Biochemist: The target is a YbgC/YbaW family acyl-CoA thioester hydrolase from Bacteroidales.

Target sequence: MESIDTPIFHHSQPLQIRFNDVDLLGHVNNSIYFAFYDLGKSRYFEAVKAQNIDWKKADVVIANVNADFVAPIYPGESVAVQTCTTEIGHRSFKLLQQIVNTETGQVKGICRTVMVGFDVQSGVAAAISDEWKEALCRFEGRDLRKK

Starting binder: SRATTLYDLNRFVMLLTLSDDARAERIAQMYYGEFGEKILKKAASVMKNVGNERLYDIVKKVLKENQ

Backbone model:
Amino acid sequence: MESIDTPIFHHSQPLQIRFNDVDLLGHVNNSIYFAFYDLGKSRYFEAVKAQNIDWKKADVVIANVNADFVAPIYPGESVAVQTCTTEIGHRSFKLLQQIVNTETGQVKGICRTVMVGFDVQSGVAAAISDEWKEALCRFEGRDLRKK
Amino acid sequence: SRATTLYDLNRFVMLLTLSDDARAERIAQMYYGEFGEKILKKAASVMKNVGNERLYDIVKKVLKENQ
Repeated sequence: MESIDTPIFHHSQPLQIRFNDVDLLGHVNNSIYFAFYDLGKSRYFEAVKAQNIDWKKADVVIANVNADFVAPIYPGESVAVQTCTTEIGHRSFKLLQQIVNTETGQVKGICRTVMVGFDVQSGVAAAISDEWKEALCRFEGRDLRKK
Repeated sequence: SRATTLYDLNRFVMLLTLSDDARAERIAQMYYGEFGEKILKKAASVMKNVGNERLYDIVKKVLKENQ
């Protein structure tokens, strides 16, 4: 039982299910899953950035999102979004996120995101800064950079 | 203030990548109307960088239609 194909998450953000998140079918609307993933990304990057104080010069933006709706989220469930970086390229890196029931471990959704470097002043995509690459690897506790 | 601008771009690109062509075009038209051409140009740069020709072409089509 040596090989486990389970991602390792070092970041988990508890989620609040609000009355307006639930649709007429009695479960969280699919569009709200993306709001949950966005909160997860925001808090994850806050945690990654906290390891370095000089982040003003470079940023990252979303270039692609792919999502699987695995199971419904019901009112009253205790859920969290977990986020990790799975690989880092020269101009992009990949995030993996899942929403899970924190009491049962049931996966509710999976989201895969491609992030790219972005120069805010010029408004164009750019290479991922070394500061970003280092901080992401440090947060994940391993070297995720491609050759 | 810059975080707000990147928030709108992130939401825009996310919605585009989750959508078929017809919906992506409607979303791009809506964002053009609300935010103007600059957000579409930024999204086009992102799509070009990752080689997403489908979404690049859709965004450029909407830009051209509104010249």

Structural biologist: The structures and rankings here are all predictions, with no measured affinities behind them.

Biochemist: The first design is S45N, in the binder's third helix. What happens?

Structural biologist: Ser45 rests against the target's Val124 and hydrogen-bonds to the backbone of its Ala125. The swap ranks far worse than the start, which remains our reference. No reliable complex is predicted; asparagine may be too long to sit so near that backbone.

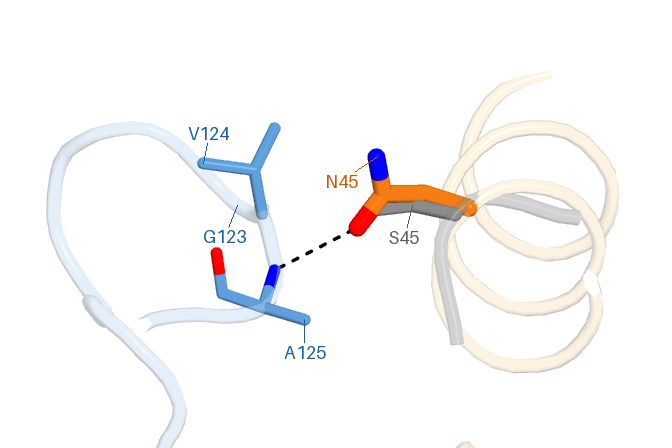
S45N beside target Gly123, Val124 and Ala125, with the old side chain gray, the new one orange and the target blue. Throughout, dashed lines are the polar contacts of just the one model drawn; the text goes by what most predictions agree on, which may be fewer bonds.

Biochemist: What about T17S, in the first helix?

Structural biologist: Thr17 touches target Asn64 and hydrogen-bonds to the backbone of target Val65. Serine ranks worse. It keeps the bond but leans on Val65 instead of Asn64. Binder Val46 also reaches target Val61, and binder Asn52 hydrogen-bonds to Asn64, but these gains apparently don't make up for threonine's missing methyl.

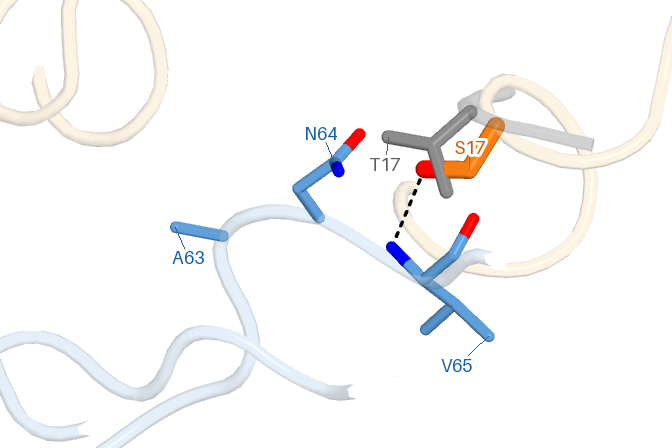
T17S with target Ala63, Asn64 and Val65.

Biochemist: And T17N, replacing that same threonine?

Structural biologist: It also ranks worse. Asparagine still touches target Asn64, but its hydrogen bond moves to the backbone of target Ala63. Binder Met14 loses target Phe34, and binder Leu18 loses target Val65, suggesting that the helix sits less snugly.

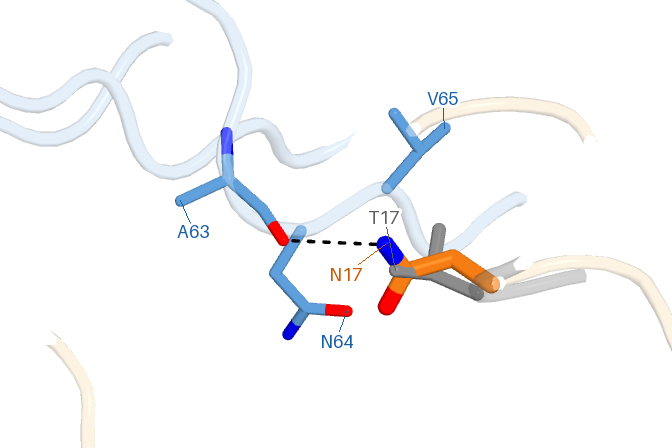
T17N with target Ala63, Asn64 and Val65.

Biochemist: How does N10Y fare?

Structural biologist: Asn10, in the first helix, lies against the target's Val61 and Ile62, hydrogen-bonding to the latter's backbone. With tyrosine the design ranks far worse and has no dependable placement. The ring probably cannot fit while preserving that bond.

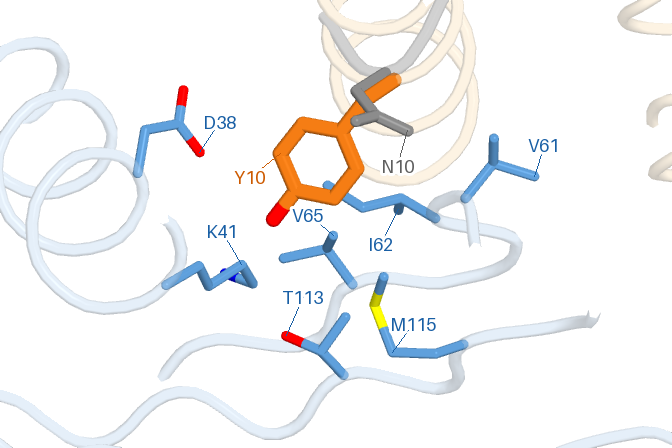
N10Y laid onto the reference pose, with target Asp38, Lys41, Val61, Ile62 and Met115 among the residues drawn.

Biochemist: What if that asparagine becomes something compact, with N10V?

Structural biologist: That ranks far worse too, with the binding mode unresolved. Valine's side chain cannot hydrogen-bond, so both swaps point to a need for a short polar group facing the target's strand.

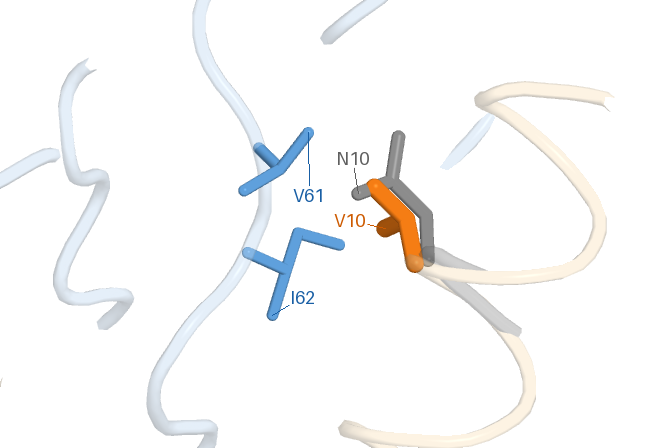
N10V laid onto the reference pose beside target Val61 and Ile62.

Biochemist: What does V46I do in the third helix?

Structural biologist: Val46 sits on a hydrophobic patch formed by target Ala63, Val116 and Phe118. Isoleucine ranks better, and this design becomes the reference. It keeps those partners and adds target Val61, so the extra carbon likely fills spare room.

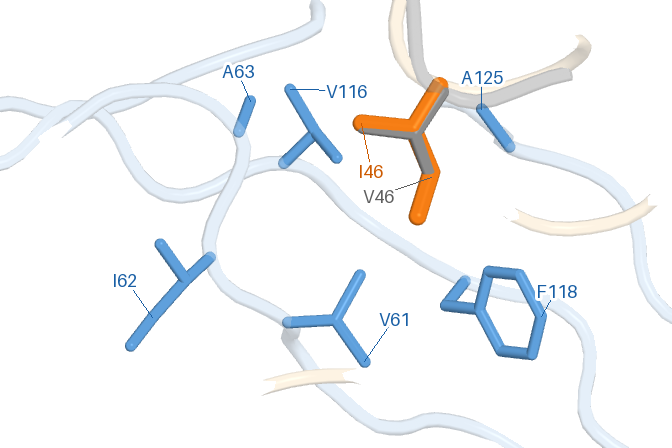
V46I among target Val61, Ala63, Val116 and Phe118.

Biochemist: And I46L, on that same patch?

Structural biologist: Leucine ranks far worse than the new reference, and no convincing complex emerges. The two side chains match in size and greasiness, so where they branch presumably matters.

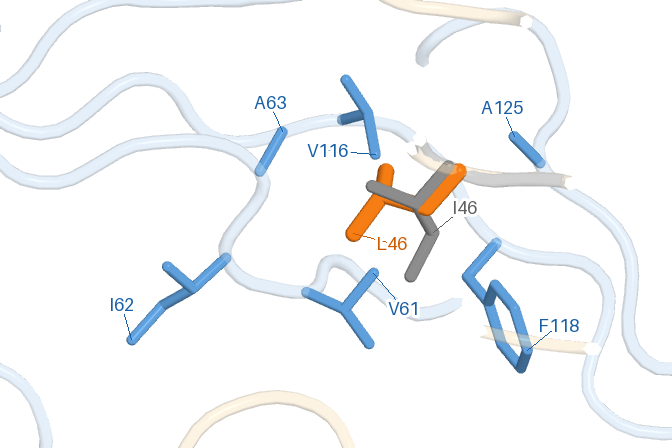
I46L laid onto the reference pose among target Val61, Ala63, Val116 and Phe118.

Biochemist: Back at binder position 45, what about S45T?

Structural biologist: Replacing the serine that meets target Val124 and Ala125 gives a design that ranks worse. Threonine touches target Phe118 instead and loses the backbone bond. Binder Ile46 loses target Val116, binder Leu6 trades target Asp59 and Phe118 for Val61, and binder Lys42 gains a hydrogen bond to the backbone of target Val120. As with asparagine, added bulk seems to disturb a close fit.

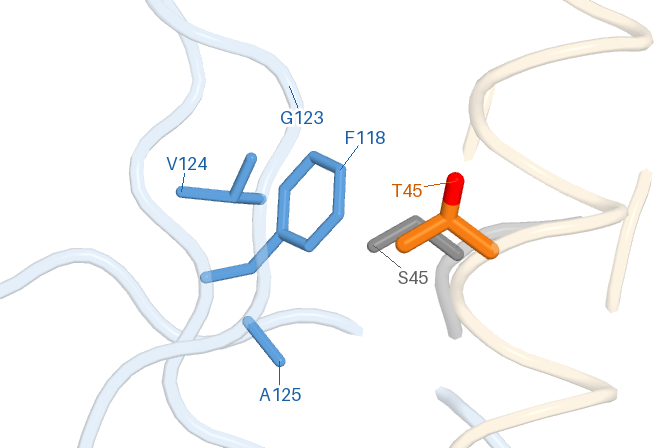
S45T with target Phe118, Gly123, Val124 and Ala125.

Biochemist: How do R2K and L18E do together?

Structural biologist: Arg2, in a binder loop, only grazes target Val120, while Leu18 in the first helix covers target Phe34 and Val65. The pair ranks far worse and cannot be placed reliably. A charge on that hydrophobic surface is a plausible cause, though neither swap is isolated.

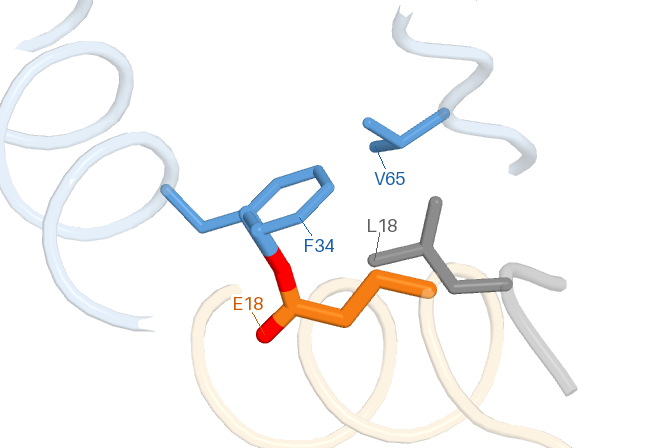
L18E beside target Phe34 and Val65.

Biochemist: What about L6Y, early in the first helix?

Structural biologist: Leu6 contacts target Asp59 and Phe118. Tyrosine ranks far worse. There is no trustworthy structure to inspect, but its rigid ring may crowd Phe118.

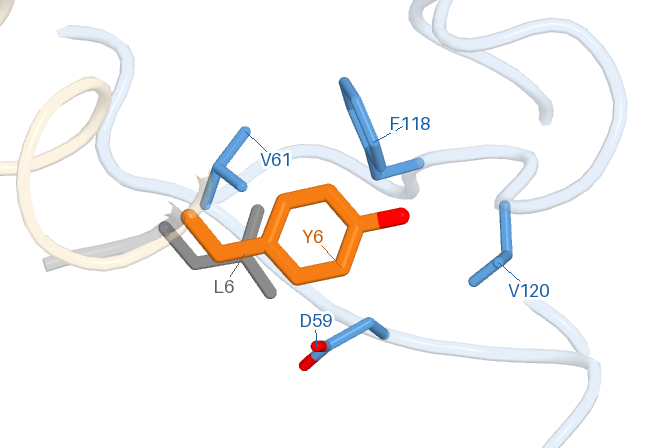
L6Y with target Asp59, Val61, Phe118 and Val120.

Biochemist: And V13I, further along that helix?

Structural biologist: Val13 lies against target Ile62 and Ala63. This design ranks far worse. Isoleucine touches the same residues, so the contacts don't explain the drop.

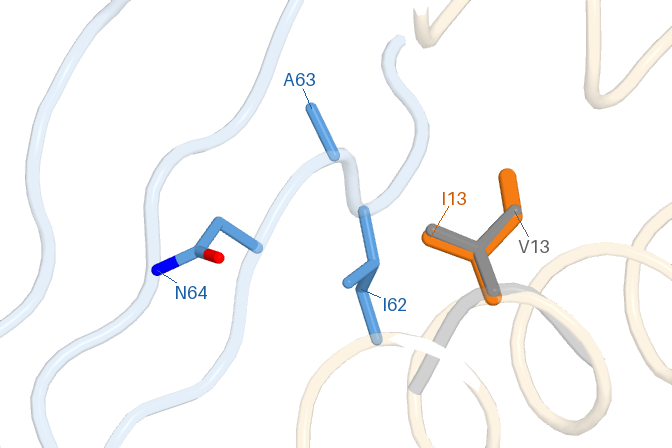
V13I with target Ile62, Ala63 and Asn64.

Biochemist: How does V13L compare with keeping that valine?

Structural biologist: It likewise ranks far worse, this time without a settled binding mode. Both replacements add a carbon, which suggests that there is little space against the target's strand.

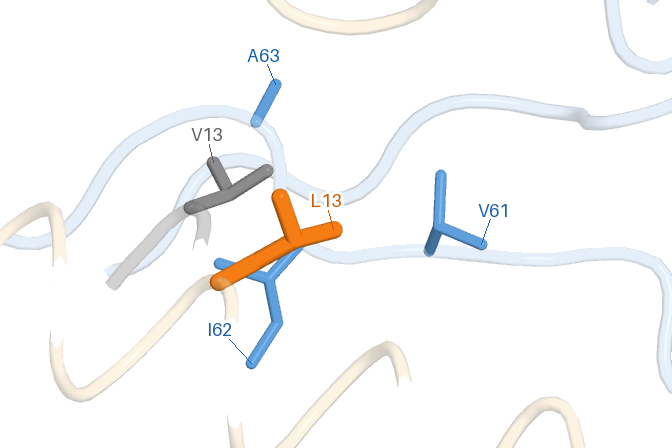
V13L with target Val61, Ile62 and Ala63.

Biochemist: What comes of K42A with N49K, both in the third helix?

Structural biologist: Lys42 touches target Phe118 and Gly123, and Asn49 touches target Ala125. Together the swaps rank better, and both join Ile46 in the reference. Ala42 keeps only Phe118. Lys49 keeps Ala125, adds target Ala126, and hydrogen-bonds through its own backbone to target Arg91. The longer reach may help, as may alanine's preference for helices, but the credit cannot be divided.

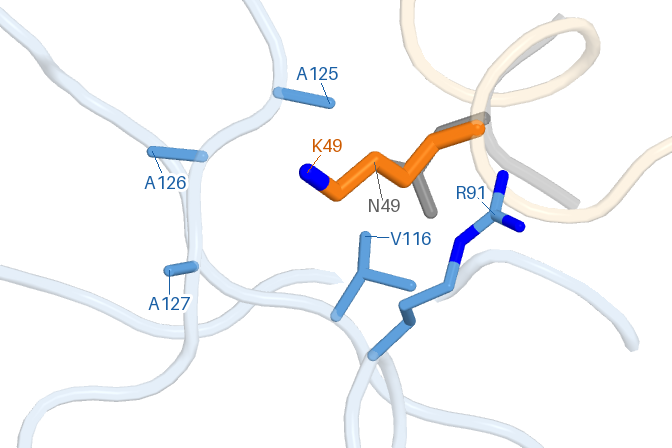
N49K with target Arg91, Ala125, Ala126 and Ala127.

Biochemist: Then what about A42I with N52R?

Structural biologist: Ala42 rests on target Phe118, and Asn52, in a binder loop, just brushes target Asn64. The combination ranks far worse, leaving the complex uncertain. Isoleucine's branching could strain the helix, although the arginine could also be responsible.

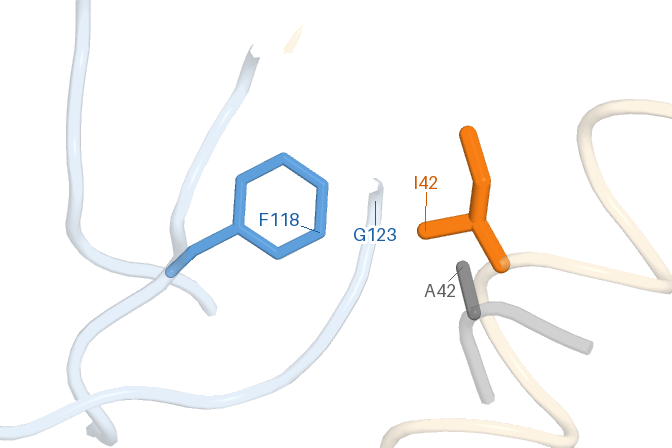
A42I beside target Phe118 and Gly123.

Biochemist: What does T4Y do?

Structural biologist: Thr4, in the binder's opening loop, has no consistent contact with the target. Tyrosine ranks better and is carried into the reference. It lightly touches target Phe118 and Gly123, while binder Leu6 shifts from target Asp59 to Ala58 and binder Lys49 loses its bond to target Arg91. The ring may shelter the interface's edge, but such faint contacts don't fully explain the gain.

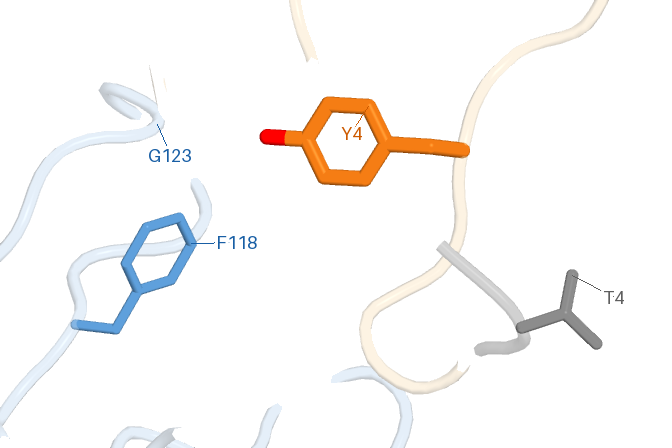
T4Y near target Phe118 and Gly123, with the previous binder laid onto the new pose.

Biochemist: And A42V by itself?

Structural biologist: With valine replacing the alanine against target Phe118, the design ranks far worse. No clear arrangement is predicted. A branch so near the backbone may suit this helical site poorly.

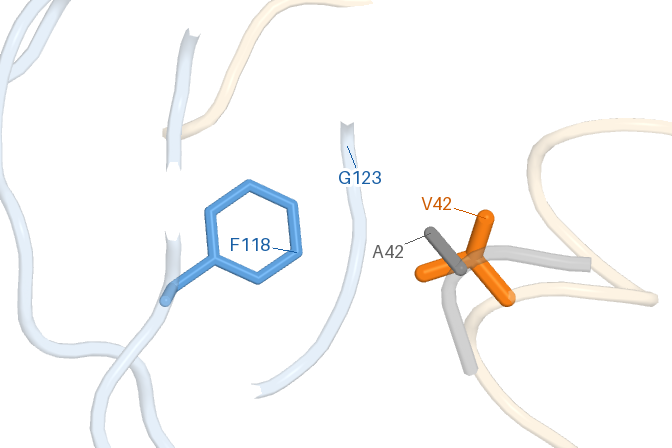
A42V beside target Phe118 and Gly123.

Biochemist: What if that alanine turns polar, with A42N?

Structural biologist: Asparagine also ranks far worse, with no credible placement. Size alone is an unlikely reason, since lysine fits here in earlier designs. Alanine and lysine both favor helices and are unbranched, which may be what this position needs.

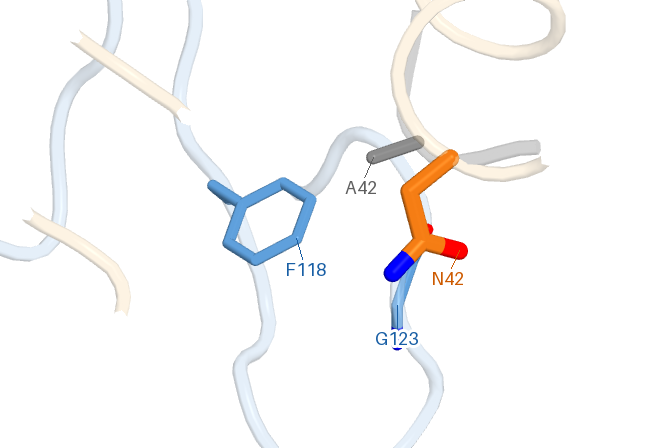
A42N beside target Phe118 and Gly123.

Biochemist: How about T17F with L18V?

Structural biologist: Thr17 meets target Asn64 and bonds to the backbone of target Val65, while Leu18 covers target Phe34 and Val65. This pair ranks far worse, and its contacts cannot be read with confidence. Phenylalanine cannot make threonine's bond, and valine has less reach than leucine; either could matter.

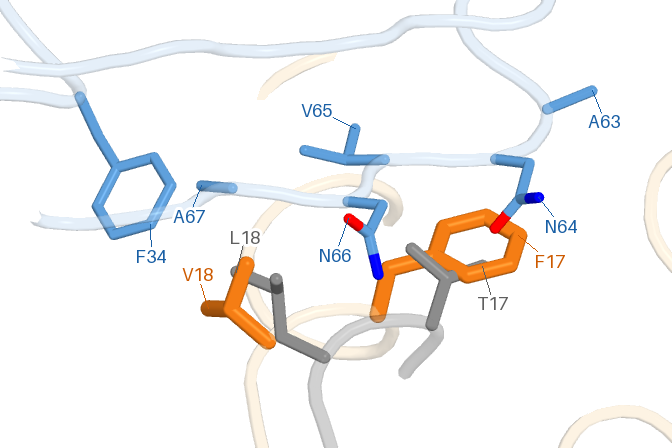
T17F and L18V with target Phe34, Asn64, Val65 and Asn66.

Biochemist: Which design ranks best overall?

Structural biologist: The one carrying T4Y, K42A, V46I and N49K. It ranks far better than the start, and its interface is predicted with confidence.

Its sequence: SRAYTLYDLNRFVMLLTLSDDARAERIAQMYYGEFGEKILKAAASIMKKVGNERLYDIVKKVLKENQ

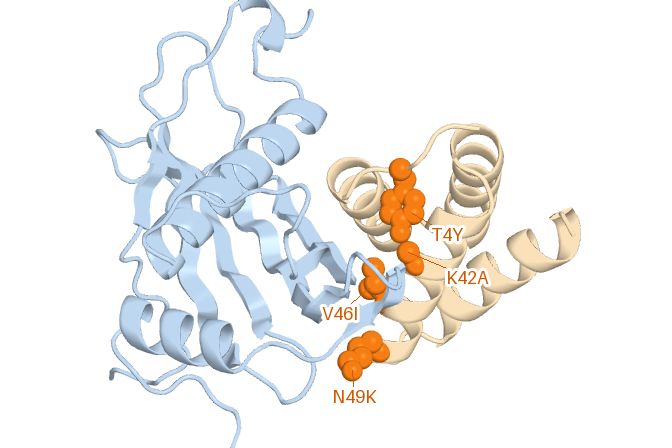
The whole final complex, with the target pale blue, the binder pale orange and the side chains that differ from the start as orange spheres.

Biochemist: So what does this target want from a binder?

Structural biologist: The predictions favor two helices fitted closely against its strands, with short polar side chains bonding to its backbone: binder Asn10 to target Ile62, binder Thr17 to target Val65, and binder Ser45 to target Ala125.

Around those, they favor hydrophobic side chains of particular shapes. Binder Ile46 spans target Val61, Ala63, Val116 and Phe118, and the smaller binder Val13 suits target Ile62 and Ala63. Binder Leu6, Leu9 and Ala42 gather around target Phe118, binder Met14 and Leu18 cover target Phe34 and Val65, and binder Met47 and Val50 meet target Ala63, though positions 9, 14, 47 and 50 are never varied. At the edges, the favored binder has Tyr4 and Lys49, the latter judged only alongside Ala42.

The predictions argue against replacing the three backbone-bonding residues, enlarging binder position 13, or putting tyrosine at 6, leucine at 46 or a branched side chain at 42. Charging or shortening position 18 also looks unfavorable, though that rests on paired swaps alone.